User: The target is a bacterial DUF3467 domain-containing protein: MTEDSPKRQNAEFPEGRYVNYFKIGYNEFEFILDFGQFYPDENQEAVFHTRIITCPFYSEALLKTLSDSVTRYKKMFSR

The starting binder is a nanobody, numbered sequentially along its chain: QVQLVESGGGSVQAGGSLRLSCAASGKTSSLNYYGWFRQAPGKEREGVAALSRSSGSTYYADSVKGRFTVSLDNAKNTVYLQMNSLKPEDTALYYCAASGKYLWADPWGWAFDYWGQGTQVTVSA

Here is the predicted structure of the unmutated complex.
């Protein structure tokens, strides 16, 4: 029994947004992923530019996929 | 918009008890998540206990489970931390924190919306 992968259509994406800071919010029903830029000046403030809202199930899937990808990255590039 | 004020800290012998209070004022109707944190000298701030007002769910760090109890008095907008069987390693500055709809964290730790100034707990051997 294999679950079919979703069809992926290449959409035109805007330019990507660089991030070097994030915060994660959650409650019983949903996760919030806020991404932005940290500016190491006197204020040391973070400025957020992107908010993603998803559910706990997809947050777990994201966690696993990212963890596996970082593991493979480290092996491939000897990090 | 929300102010948190801790009280109830002090000095106590090992094995003793203390009850910390955190009075919330301002636009408190939006608050749902409350947390207690502590920071010992030279250490990073760590979560101790948390509570959801809407569900009544609680969380405790392993190091305090069974000894500490968090509770909320909705009528007084006050969250409590009952600390029993205190140990010298519980010595720290204890902070109250609160958030509205979400529990927040970032790479440096918990990022709650509101924080108190802290109350000192000192446990002597």

Advisor: All structures and binding effects here are predicted, not measured.

User: The first trial changes binder tyrosine 33 to leucine and aspartate 106 to glutamate. Tyr33, in CDR1, grazes target Tyr26, Asn27 and Glu28; Asp106, in CDR3, hydrogen-bonds to target Tyr21 and contacts Lys23. Is predicted binding better or worse?

Advisor: Far worse. No reliable pose emerges, so neither change can be singled out.

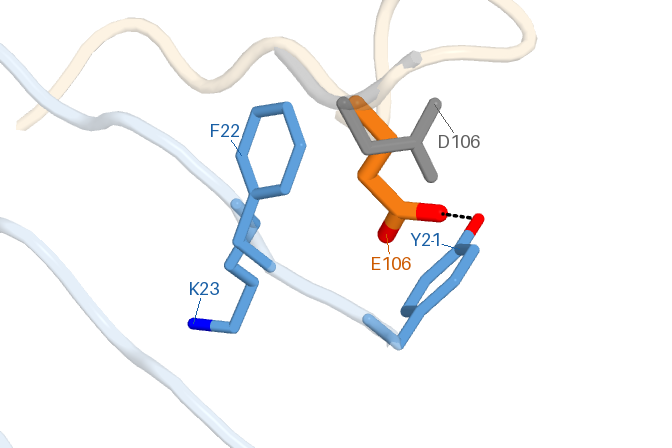
Aspartate 106 to glutamate near target Tyr21 and Lys23, with the old side chain gray, the new orange and the target blue. Throughout, dashed lines are the polar contacts of just the one model drawn; only those that persist from model to model count as bonds in the text.

User: How do tyrosine 102 to glycine and aspartate 106 to tyrosine affect the bound state? Binder Tyr102 covers target Gly25, Tyr26, Asn27 and Ile32 and hydrogen-bonds to Glu30.

Advisor: It is predicted to be greatly destabilised, with no convincing pose. Glycine removes a broad contact surface, though the other change may also hurt.

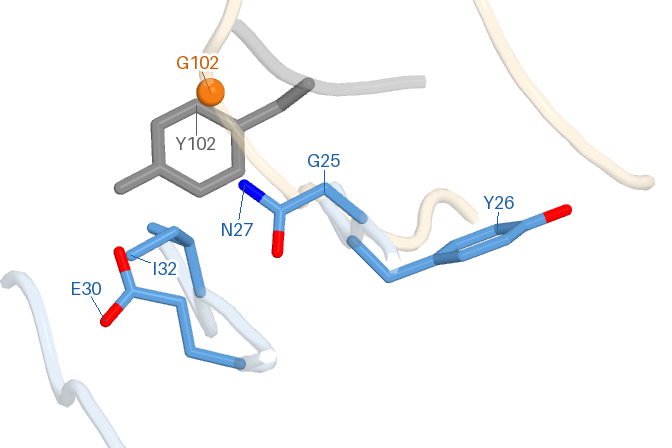
Tyrosine 102 to glycine, overlaid on the parent pose near target Glu30 and Ile32.

User: Is proline 107 to isoleucine bad news? The binder's proline rests against target Phe22.

Advisor: Neither good nor bad, in the prediction. Isoleucine touches target Tyr21 and Phe22, apparently an adequate nonpolar substitute. The parent sequence stays.

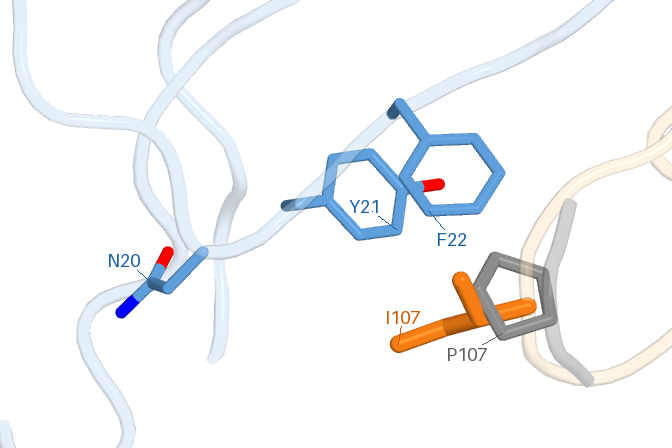
Proline 107 to isoleucine beside target Tyr21 and Phe22.

User: Is the variant with tyrosine 33 to tryptophan and leucine 103 to threonine worse at binding? Binder Leu103 lies against target Tyr26, and their backbones hydrogen-bond.

Advisor: Yes, predicted binding is far worse, without a dependable pose. Tryptophan may crowd the site, or threonine may offer too little nonpolar surface.

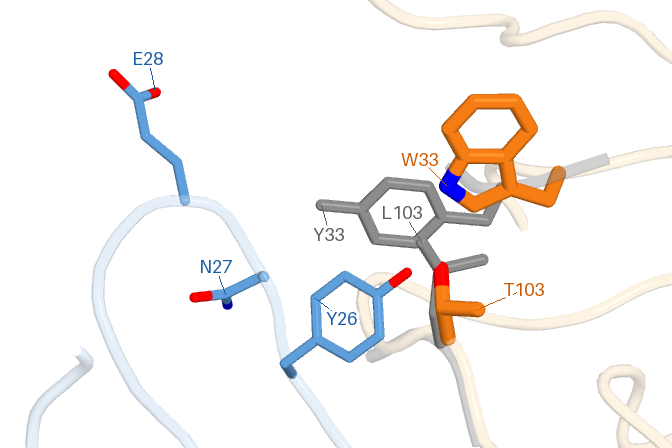
Leucine 103 to threonine and tyrosine 33 to tryptophan near target Tyr26 and Asn27.

User: Do tyrosine 102 to threonine and proline 107 to arginine, at the contacts with target Glu30 and Phe22, make the binder less effective?

Advisor: Yes, in the prediction. Thr102 reaches only target Gly25 and Tyr26, and Arg107 makes no lasting contact. Binder Lys101 loses its backbone hydrogen bond to target Asn27. Binder Trp104 gains target Asp34, apparently too little compensation.

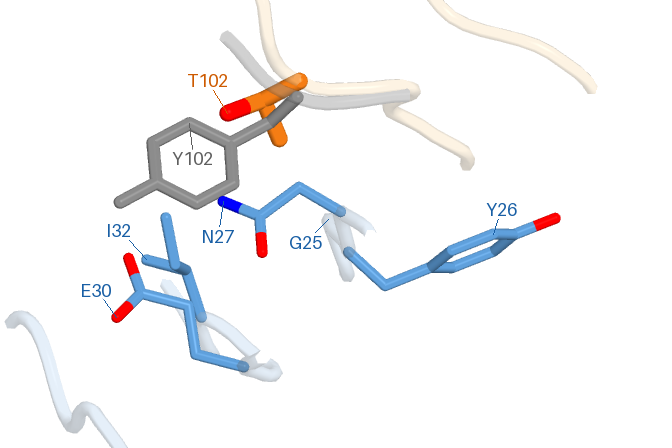
Tyrosine 102 to threonine near target Gly25, Tyr26 and Glu30.

User: Up, down or flat: binding after leucine 103 to asparagine and alanine 105 to isoleucine? These binder residues pair backbones with target Tyr26 and Ile24, respectively.

Advisor: Predicted binding is down. Both pairings persist and binder Trp104 gains target Asp34, so the contacts don't explain it. Polar asparagine may suit the Tyr26 ring less well.

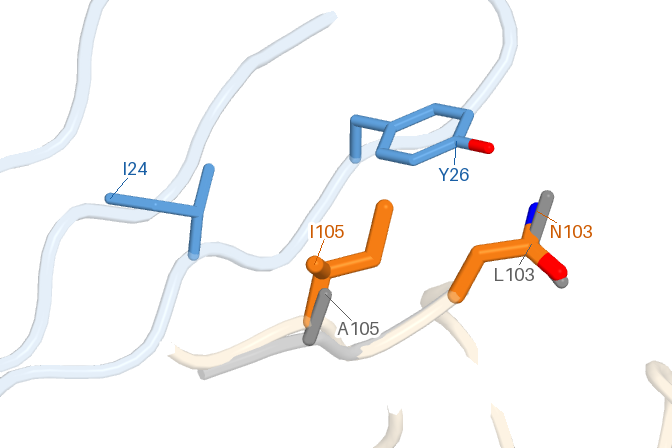
Leucine 103 to asparagine and alanine 105 to isoleucine beside target Ile24 and Tyr26.

User: Take leucine 103 to phenylalanine, alanine 105 to tyrosine and proline 107 to isoleucine, along target Tyr26, Ile24 and Phe22. Better or worse?

Advisor: Neither; predicted binding is about equal. Both backbone pairings hold and Ile107 adds target Tyr21, so larger side chains seem tolerated. The parent sequence stays.

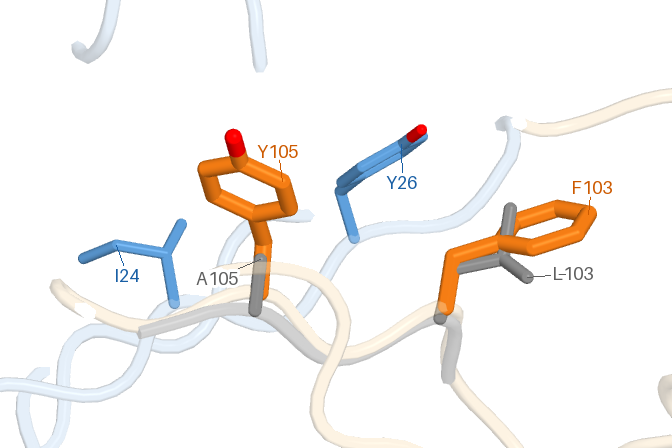
Leucine 103 to phenylalanine and alanine 105 to tyrosine beside target Ile24 and Tyr26.

User: How do tyrosine 33 to threonine and tryptophan 104 to leucine affect the bound state? Binder Trp104 spans target Lys23, Ile24, Gly25 and Ile32.

Advisor: It is predicted to be severely destabilised, with no trustworthy pose. A broad ring plausibly fills the space over target Gly25 better than leucine, but the lost tyrosine could matter too.

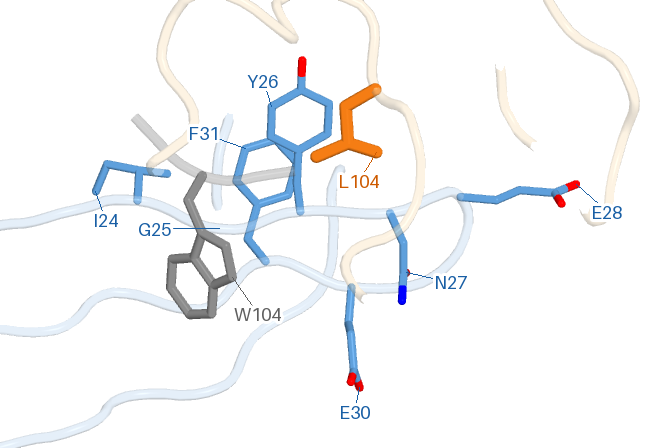
Tryptophan 104 to leucine, overlaid on the parent pose near target Ile24 and Gly25.

User: Are serine 57 to glycine, alanine 105 to glutamate and aspartate 106 to glutamate bad news? Binder Ser57, in CDR2, has no regular contact; the others bond to target Ile24 and Tyr21.

Advisor: No, good news in the prediction, and this becomes the parent sequence. Glu105 keeps the backbone pairing and adds packing and a hydrogen bond with target Tyr26. Glu106 retains aspartate's contacts, and Gly57 makes none. The Tyr26 bond may help, though no change is isolated. Glu106 is evidently tolerable, casting suspicion on Leu33 in the first trial.

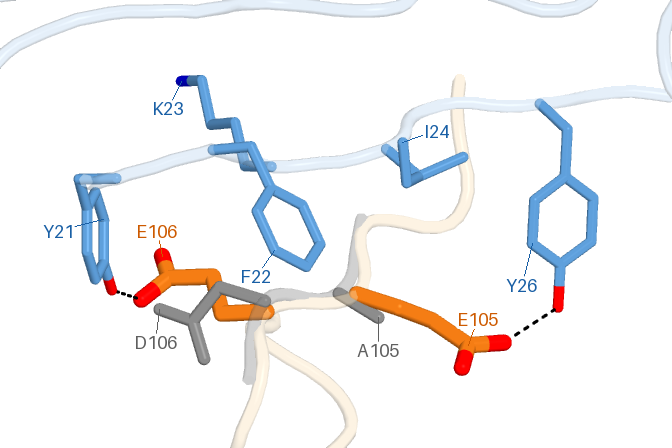
Alanine 105 and aspartate 106 to glutamate near target Tyr21, Lys23 and Tyr26.

User: Is the variant with lysine 101 to isoleucine, leucine 103 to methionine and proline 107 to serine worse? These binder residues respectively brush target Asn27, pair with Tyr26, and touch Tyr21 and Phe22.

Advisor: Yes, far worse by prediction, with no credible pose. Serine may loosen the loop and sacrifice nonpolar contact, but any of the three could be responsible.

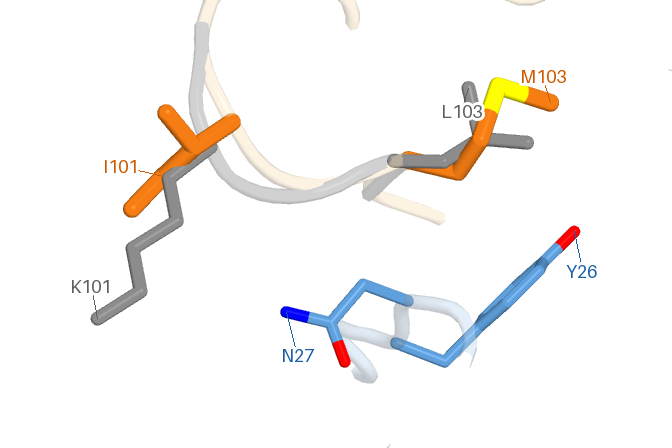
Leucine 103 to methionine and lysine 101 to isoleucine near target Tyr26 and Asn27.

User: Do leucine 103 to lysine, tryptophan 104 to histidine and glutamate 105 to methionine make the binder less effective? Together they line target Lys23 through Tyr26.

Advisor: Yes, much less in the prediction, and the pose is uncertain. Shrinking the ring, adding positive charge and removing glutamate's hydrogen bond could each contribute.

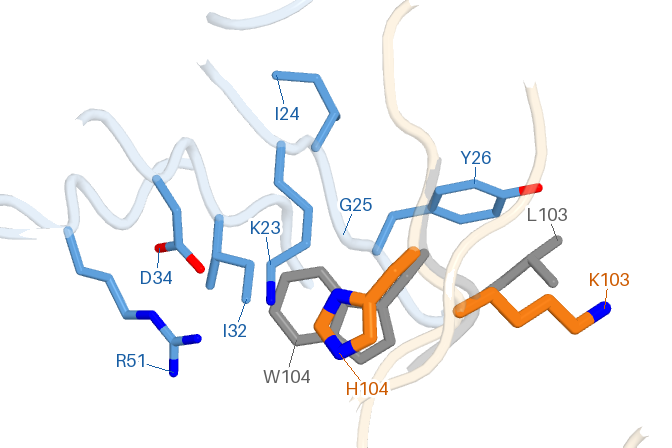
Tryptophan 104 to histidine and leucine 103 to lysine near target Gly25, Tyr26 and Ile32.

User: Up, down or flat after tyrosine 102 to isoleucine and proline 107 to glutamate? The old residues bond to target Glu30 and touch Tyr21 and Phe22, respectively.

Advisor: Predicted binding is down. Ile102 contacts target Gly25, Tyr26 and Ile32 but loses Asn27 and Glu30. Glu107 has no stable contact, and binder Glu106 and Trp108 stop packing against target Tyr21. These losses probably outweigh binder Trp104 reaching target Asp34.

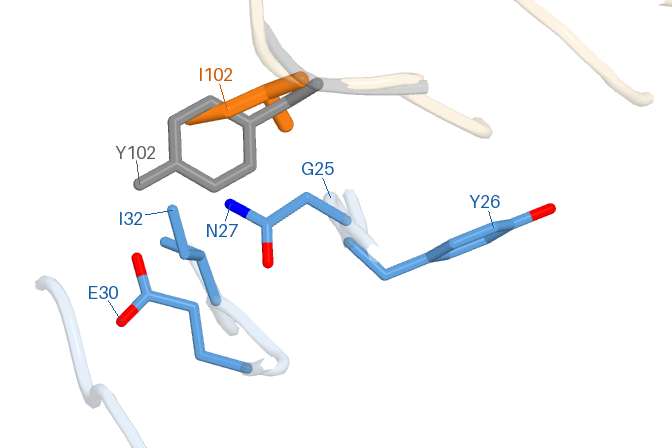
Tyrosine 102 to isoleucine near target Tyr26, Glu30 and Ile32.

User: Is leucine 103 to phenylalanine alone, against target Tyr26, better or worse?

Advisor: Neither; predicted binding is similar. The backbone bond and packing remain, suggesting either nonpolar side chain serves. The parent sequence stays.

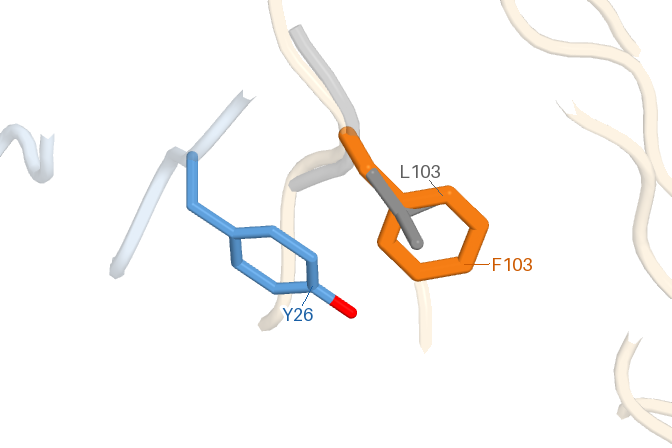
Leucine 103 to phenylalanine beside target Tyr26.

User: How does tryptophan 108 to arginine affect the bound state? The binder's tryptophan leans on target Tyr21.

Advisor: It is predicted to be stabilised, giving a new parent sequence. Arg108 makes no persistent contact here, so the contacts leave the gain unexplained.

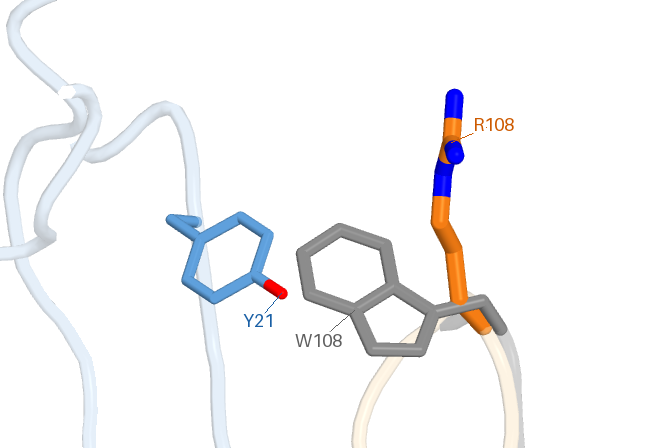
Tryptophan 108 to arginine near target Tyr21.

User: Are tyrosine 33 to phenylalanine and leucine 103 to phenylalanine bad news? The old residues touch target Asn27 and Tyr26, respectively.

Advisor: No, predicted binding improves, and both join the parent sequence. Their contacts are unchanged. Since Phe103 alone was neutral earlier, dropping the hydroxyl at binder position 33 may be what helps, or the combination.

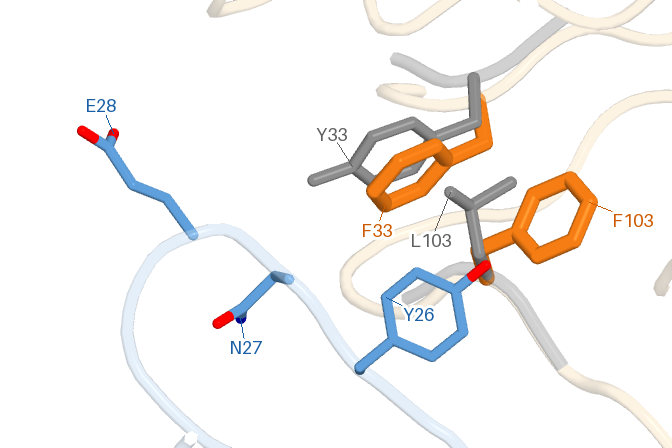
Leucine 103 and tyrosine 33 to phenylalanine near target Tyr26 and Asn27.

User: Is the variant with phenylalanine 33 to arginine and proline 107 to phenylalanine worse? The old residues touch target Asn27 and the Tyr21–Phe22 pair, respectively.

Advisor: Yes, predicted binding is far worse, with no settled pose. Charge at 33 or bulk at 107 could be the cause.

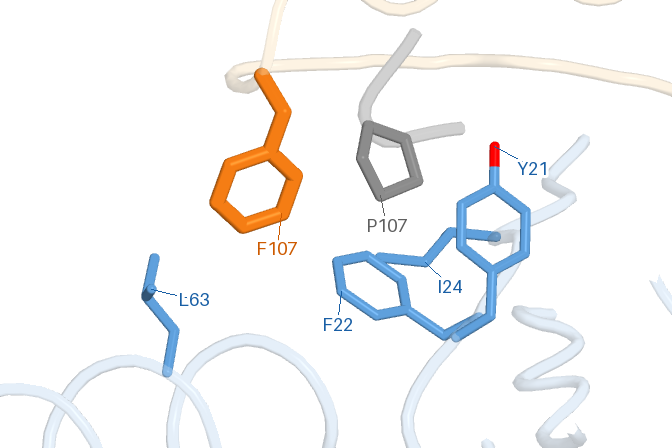
Proline 107 to phenylalanine, overlaid on the parent pose near target Tyr21 and Phe22.

User: Which design is best overall?

Advisor: The one carrying Phe33, Gly57, Phe103, Glu105, Glu106 and Arg108: QVQLVESGGGSVQAGGSLRLSCAASGKTSSLNFYGWFRQAPGKEREGVAALSRSSGGTYYADSVKGRFTVSLDNAKNTVYLQMNSLKPEDTALYYCAASGKYFWEEPRGWAFDYWGQGTQVTVSA

It is predicted to bind far better than the start, with a confidently modelled interface in which binder Arg108 now hydrogen-bonds to target Tyr21.

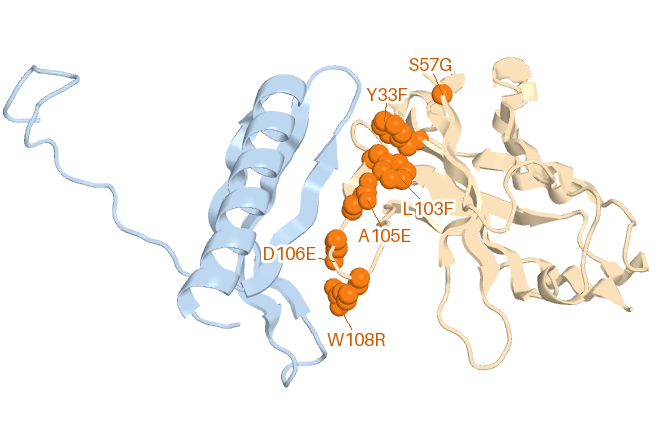
The final complex, target pale blue and binder pale orange, with changed side chains as orange spheres.

User: What does this target want from a binder?

Advisor: The predictions favor a CDR3 running along the target's Tyr21–Tyr26 strand, with binder positions 103 and 105 pairing backbones with target Tyr26 and Ile24. They favor binder Tyr102 reaching target Glu30, and Trp104 covering Gly25 and Ile32. Elsewhere on the binder, they favor leucine or phenylalanine at 103, glutamate at 105 for a bond to target Tyr26, an acid at 106 beside target Tyr21 and Lys23, proline or isoleucine at 107, arginine at 108 and phenylalanine at 33.

Avoid smaller residues at 102 and 104, polar ones at 103 and 107, and anything but tyrosine or phenylalanine at 33, though these warnings all come from combined changes.